Our target is an atypical short-chain dehydrogenase/reductase of the SDR_a5 family, from Bacteroidota, possibly one domain of the full protein.

Here is its sequence: MQNILVIGANGTTGRLVSKILRDSSDFKPFAMIRKETQKPFFENQGIETRHGDLEGDFTSAFRGMDKVIFAAGSGGKGGDEKTIAVDQKGAIKAVEFAKANKLQKFVMLSSMGTDNPSKIEGLEQYLESKKTADDFLRESNVVYTIVQPGGLTDKKGTEKVELAHKLKKMGEISREDVAHTLLYALELERAKNTSFEVVSGNDELKQSIKNYK

And here is the starting minibinder, 65 residues long: MSGEDFYGLIQSEAAIDAVEDPELREEVRRAKREAKNEEEYGRRAIRLLKESGAYEDYLRKIFPI

The two are predicted to dock like this:
Amino acid sequence: MQNILVIGANGTTGRLVSKILRDSSDFKPFAMIRKETQKPFFENQGIETRHGDLEGDFTSAFRGMDKVIFAAGSGGKGGDEKTIAVDQKGAIKAVEFAKANKLQKFVMLSSMGTDNPSKIEGLEQYLESKKTADDFLRESNVVYTIVQPGGLTDKKGTEKVELAHKLKKMGEISREDVAHTLLYALELERAKNTSFEVVSGNDELKQSIKNYK
Amino acid sequence: MSGEDFYGLIQSEAAIDAVEDPELREEVRRAKREAKNEEEYGRRAIRLLKESGAYEDYLRKIFPI
């Protein structure tokens, strides 16, 4: 049983991956929360919590953790400054704390489009911030996986995808299938020290992660 | 990913359902029925979102921005 810190656990994707990890045989989730009022939501569902604020010092949340999933985002509120504080600076601090605490793996929930952030109107700062954090992680010597989904939907997951280092076009994927992707990134050797783009499609998700080119 | 590849963003029923304004959502569905292919539809759908002022709100629903 491995202990998994989930940063961004109170977000929609974060809540889903926390439940999927809770129900797994190999992983035990620890939800990082900022406010005490968030604690009952997780603990009443059998999910342990850790206090941490991405805009402060949250290294204590990493104690006793084996791996971390970073699934945090600003949610669009607070504009570019909040995106930089959370999606960029918060992510970079999380990588530094994972390294200092000798975590076995860092799984980053990133996005398609980070290779050319200026080309997508409305997403420029978001993609710049994700790119900056992704690049820092790639160069950190922390063992990582960077998951780059397309646009997120709330459709029921199918575990059927199109997945590659680089896809030909943007697409969509359910948050439930992103959560399953994050789970498989924690466990599968082929996911070590790599990044991949993922959208809904026709190929089995777990097998795609094992075999993508 | 280029801006032309962005047209893949609003293809599924779930992505179209994320458009909050029901009249705009119906316009987007009409564009899907009328377009010759995914690329033409996607560009028309993105234009409709931008012209109505819904584009940034839509992005917040499908990206954690």
């Amino acid at each position: 049983m491995q202990n998994i810190l989930v940063i961004g656990a109170n977000g929609t994707t974060g809540r889903l991956v926390s439940k999927i990890l809770r129900d797994s045989s190999d992983f035990k989730p620890f939800a990082m929360i900022r406010k005490e009022t968030q604690k009952p939501f997780f603990e009443n569902q059998g999910i342990e919590t850790r206090h941490g604020d991405l805009e402060g010092d949250f290294t204590s949340a990493f104690r006793g953790m084996d791996k971390v999933i970073f699934a945090a985002g600003s949610g669009g509120k607070g504009g570019d400054e909040k995106t930089i504080a959370v999606d960029q600076k918060g992510a970079i601090k999380a990588v530094e704390f994972a390294k200092a605490n000798k975590l076995q793996k860092f799984v980053m929930l990133s996005s398609m489009g980070t290779d050319n952030p200026s080309k997508i109107e409305g997403l420029e700062q978001y993609l710049e911030s994700k790119k900056t954090a992704d690049d820092f992680l790639r160069e950190s010597n922390v063992v990582y996986t960077i998951v780059q989904p397309g646009g997120l939907t709330d459709k029921k997951g199918t575990e059927k995808v199109e997945l590659a280092h680089k896809l030909k076009k943007m697409g969509e994927i359910s948050r439930e299938d992103v959560a399953h992707t994050l789970l498989y990134a924690l466990e599968l050797e082929r996911a070590k020290n790599t990044s991949f783009e993922v959208v809904s499609g026709n190929d089995e998700l777990k097998q795609s992660i094992k075999n993508y080119k | 990913m280029s801006g032309e590849d962005f047209y893949g963003l609003i293809q599924s029923e779930a992505a179209i359902d994320a458009v909050e304004d029901p009249e705009l959502r119906e316009e987007v569905r009409r564009a899907k029925r009328e377009a010759k292919n995914e690329e033409e539809y996607g560009r028309r759908a993105i234009r409709l979102l931008k012209e109505s002022g819904a584009y940034e709100d839509y992005l917040r629903k499908i990206f954690p921005i």

The target's site takes in glycine-rich loops around Gly73 and Gly76, a stretch from Ile120 to Tyr126, a strand carrying Leu152 and Thr153, and the segment from Lys169 to Glu172. Every structure and every change in binding here comes from computation, and none has been measured.

We begin with G3W, L9E and Q11Y. On the binder, Gly3 grazes the target's Lys119, Leu9 rests on Met170, and the backbone of Gln11 hydrogen-bonds to Glu172. The combination is predicted to weaken binding, and no reliable pose emerges. A charge against greasy Met170 may be costly, but we can't separate it from the added aromatic rings.

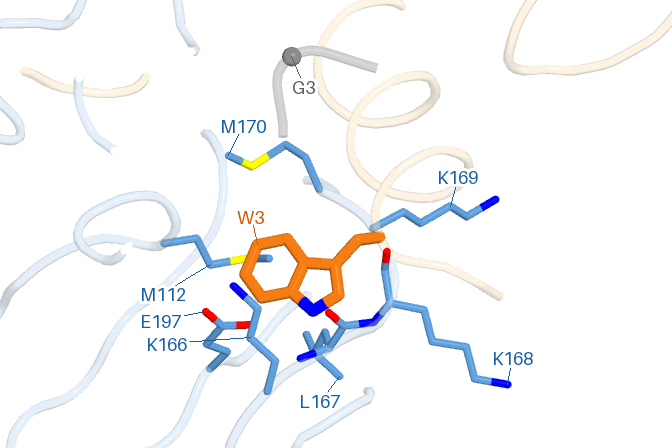
G3W near the target's Lys169 and Met170, with the old side chain gray, the new one orange and target residues blue. Here and below, any dashes link polar atoms that lie close in one sampled model; the discussion ignores those that don't recur across predictions.

Next comes E38R, where the binder's Glu38 forms a salt bridge with the target's Lys169. This is computed to be unfavorable, and the binder's placement becomes uncertain. In this design, the swap probably turns an attraction into a repulsion.

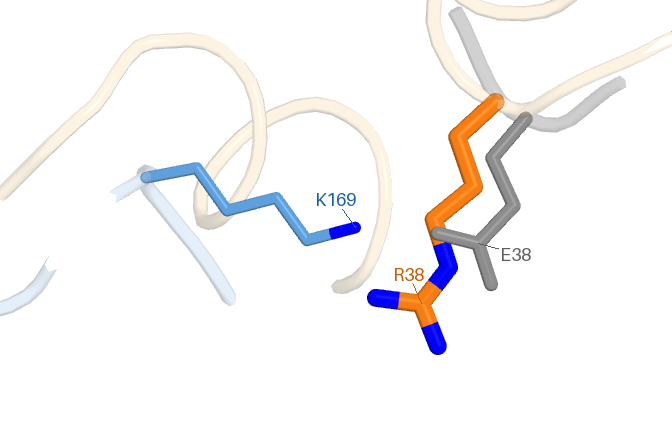
E38R beside the target's Lys169.

Now we pair S12R with I65Q. The binder's Ser12 hydrogen-bonds to Glu172, while its terminal Ile65 lies against Gly76, Leu123 and Tyr126 and makes backbone bonds to Ser74 and Gly76. By the score the pair is inferior, with no dependable pose. Arginine may be too long to replace serine's close bond, or glutamine too polar for the tail's surroundings.

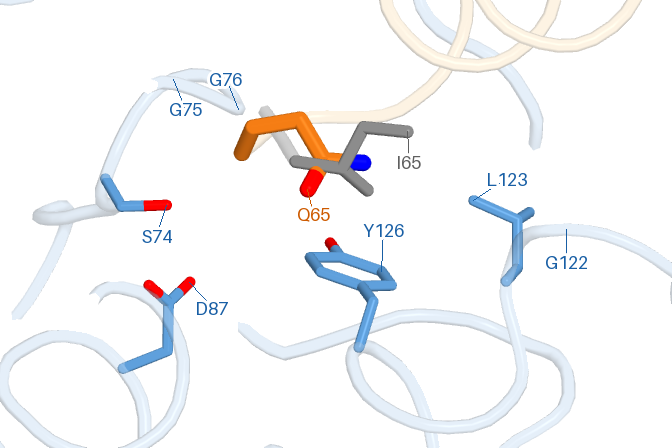
I65Q among the target's Gly76, Leu123 and Tyr126.

I10K changes a binder residue whose backbone bonds to the target's Glu172. It is predicted to weaken binding greatly, leaving the pose unresolved. Lysine has the same backbone, so the contact alone doesn't explain this; perhaps isoleucine helps shape the binder's loop.

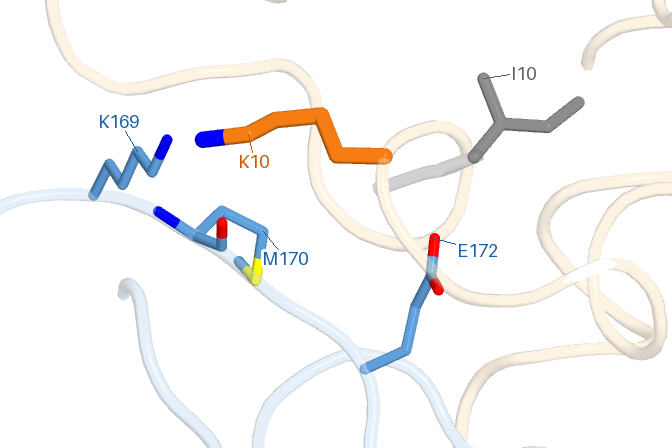
I10K near the target's Lys169, Met170 and Glu172.

The next step combines G8R and S52A. The binder's Gly8 only brushes the target from Met170 to Glu172, and Ser52 makes no lasting contact. Together they are computed to be favorable, and this becomes the current lead. Arg8 lies along Lys169 and Met170, so its long hydrocarbon stem may outweigh the charge it shares with the lysine. Ala52 stays off the target but may steady its helix. Elsewhere, the binder's Pro64 gains contact with Leu109 and Ser111, while Phe6 leaves Ile120.

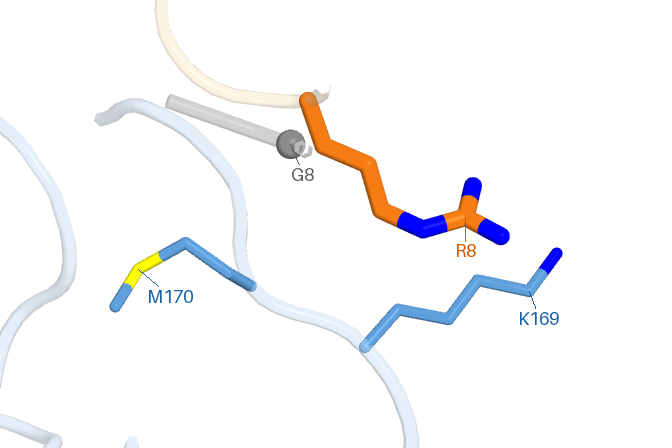
G8R with the target's Lys169 and Met170.

On that lead we try A14L and K50D. The binder's Ala14 nestles against Thr153 and Lys155, and its Lys50 forms a salt bridge with Glu121. The result is far inferior by the score, without a trustworthy pose. Leucine may crowd a snug spot, and aspartate would set an acid against an acid.

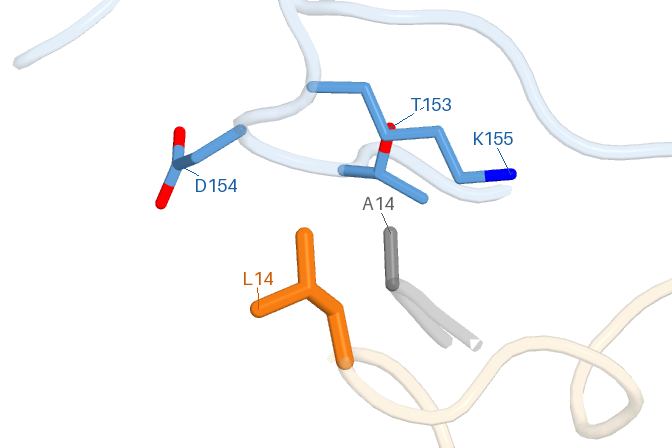
A14L beside the target's Thr153, Asp154 and Lys155.

Then come S2N, D5M and L59H. The binder's Ser2 and Asp5 lightly touch Lys119 and Met170 respectively, and Leu59 sits on Gly122 and Leu123. Binding is predicted to weaken sharply, and no clear pose is found. A polar histidine on that nonpolar patch is a plausible cause, though it isn't tested alone.

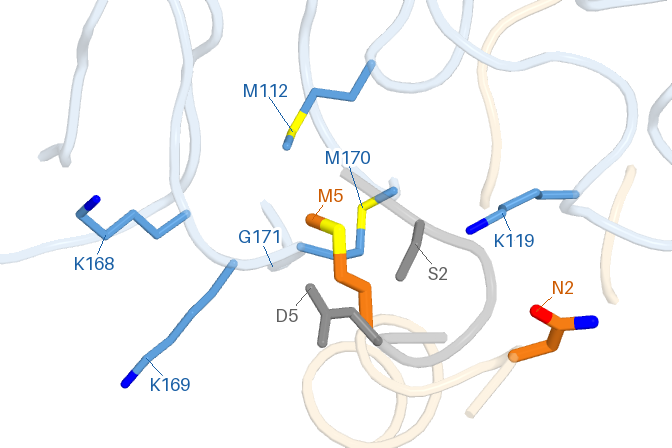
D5M and S2N near the target's Lys119, Lys169 and Met170.

E27A alters a residue in the binder's third helix that has no regular contact with the target. It is superior by the score, so we carry it forward. Ala27 doesn't reach the target either, and the contacts offer no explanation.

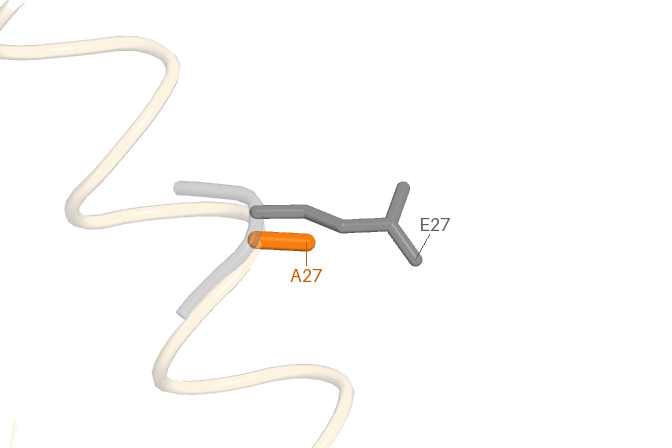
E27A, with no target residue close enough to draw.

Now we combine E38R, E56I and P64G. In the current lead, the binder's Glu38 no longer holds a steady contact, Glu56 rests on Gly122, and Pro64 just skims Tyr126 and Leu152. The set is predicted to strengthen binding, and all three mutations stay. Arg38 remains off the target, Ile56 keeps the Gly122 contact, and Gly64 grazes Leu152 and Arg175. The binder's Asp5 also settles onto Met170. Isoleucine may suit the exposed glycine better, and Gly64 may free the tail. E38R is probably tolerated this time because there is no salt bridge left to lose.

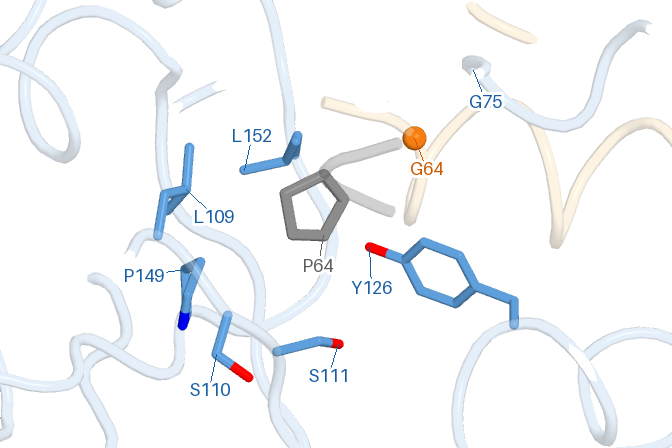
P64G near the target's Leu109, Tyr126 and Leu152.

Our next pair is R8K and A15H. The binder's Arg8 lies on Lys169 and Met170, and Ala15 sits against Glu172. This is computed to be strongly unfavorable, with no convincing pose. Lysine keeps the charge but may pack less well, while histidine may be too bulky beside Glu172.

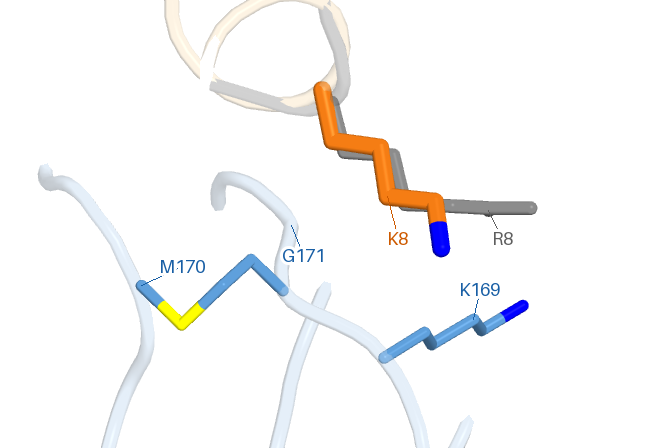
R8K with the target's Lys169, Met170 and Gly171.

We move to I10M, A14G and F63Y. The binder's Ile10 is now only just in touch with Glu172, and Ala14 contacts Thr153 and Lys155. Phe63 lies against Ile120, Leu123 and Met170, its backbone bonded to Tyr126. By the score, this variant is much inferior. Met10 stays marginal, Gly14 merely brushes Thr153, and Tyr63 keeps Ile120 and Leu123 but loses Met170 and the bond to Tyr126. Glycine likely leaves a gap and loosens the helix, and tyrosine's hydroxyl may fit poorly among nonpolar neighbors.

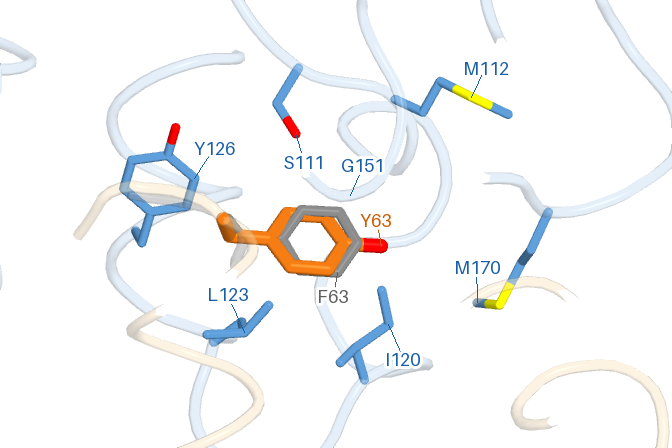
F63Y among the target's Ile120, Leu123, Tyr126 and Met170.

G64E returns us to the binder's tail, where Gly64 has only glancing contact with Leu152 and Arg175. The mutation is predicted to strengthen binding and gives us a new lead. Glu64 hydrogen-bonds to the backbone of Gly76 and lies against Leu123 and Tyr126. Beside it, Phe63 trades Met170 for Gly150 and Gly151, and Ile65 reaches Gly73. Glutamate seems to suit this spot because its stem can pack while its tip accepts a bond from the glycine-rich loop.

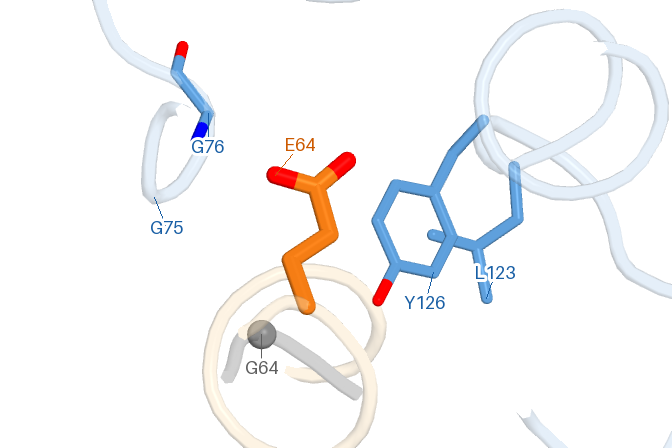
G64E with the target's Gly75, Gly76, Leu123 and Tyr126.

From there we try Q11F, E64Y and I65V. The binder's Gln11 bonds through its backbone to Glu172, and Glu64 holds the contacts we just saw. Ile65 touches Ala72, Gly73 and Leu109, with a backbone bond to Tyr126. A large weakening of binding is predicted, and the pose is in doubt. Tyrosine may not reproduce the bond to Gly76, and valine would fill less space.

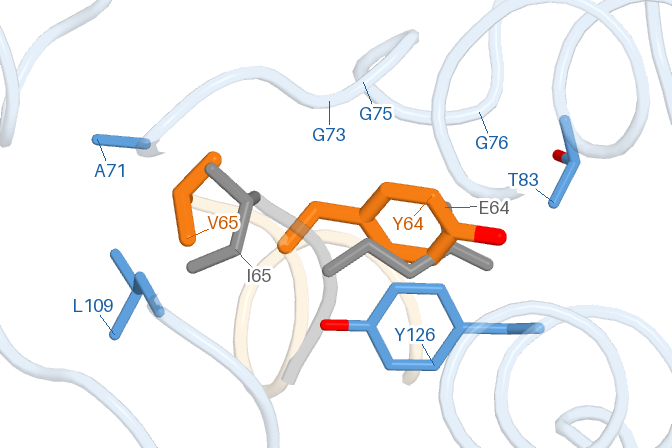
I65V and E64Y near the target's Gly73, Gly76, Leu109 and Tyr126.

What about Q11F alone, at that same backbone contact with Glu172? It too is computed to be strongly unfavorable, again with no secure pose, so it could by itself account for the previous result. The side chain evidently matters, perhaps by shaping the binder's loop.

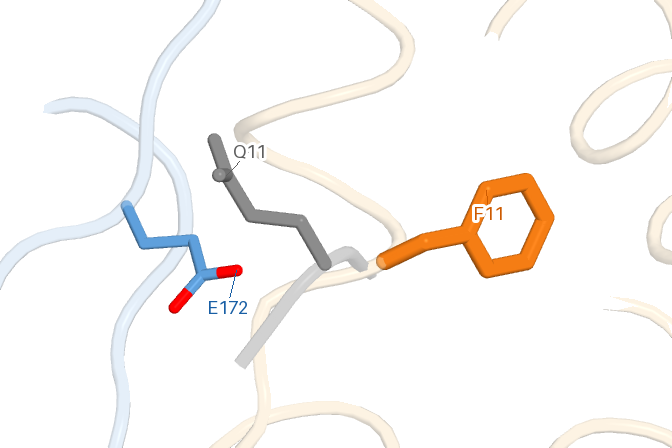
Q11F beside the target's Glu172.

Now take Q11N, A15R and L59M. The binder's Gln11 and Ala15 both meet Glu172, and Leu59 by now rests on Ile120. This set is far inferior by the score. Arg15 gains a salt bridge with Glu172 and a bond to the backbone of Leu152, and Met59 shifts to Leu123. But Asn11 has no stable contact, Ser12 loses its bonds to Glu172, and Ala14 leaves Thr153. The new salt bridge apparently can't make up for that disruption.

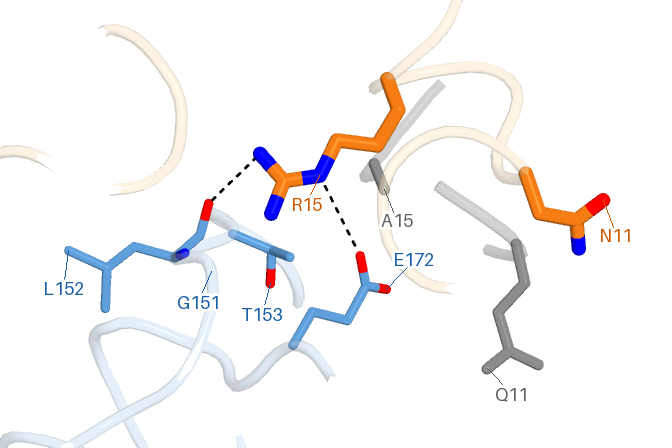
A15R and Q11N near the target's Leu152, Thr153 and Glu172.

The best design overall is therefore the lead we reached with G64E. Relative to the start, it carries G8R, E27A, E38R, S52A, E56I and P64E. It is predicted to bind far more strongly, and its modelled interface is confident.

Its sequence is: MSGEDFYRLIQSEAAIDAVEDPELREAVRRAKREAKNREEYGRRAIRLLKEAGAYIDYLRKIFEI

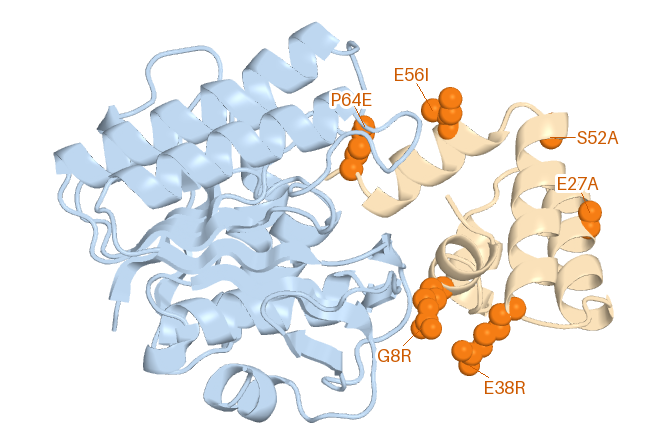
The final complex, with the target pale blue, the binder pale orange and side chains that differ from the start as orange spheres.

So what does this target want? Around its Glu172, Thr153 and Lys155, the predictions favor a binder that keeps Gln11 and Ser12 for hydrogen bonding and small alanines at 14 and 15. Against Met170 they favor the long Arg8 and nonpolar Leu9, and opposite Glu121, a positive Lys50. Along the target's Ile120 to Leu123, they favor hydrophobic Ile56, Leu59 and Phe63. In the tail, Glu64 reaches the backbone of Gly76, and Ile65 packs by Leu109.

The predictions argue against lysine at binder position 10, an aromatic ring at 11, and reversing a charge that is still in a salt bridge. More tentatively, since those mutations came in groups, they disfavor bulk at 12, 14 and 15, glycine at 14, and added polarity at 9, 59, 63 and 65.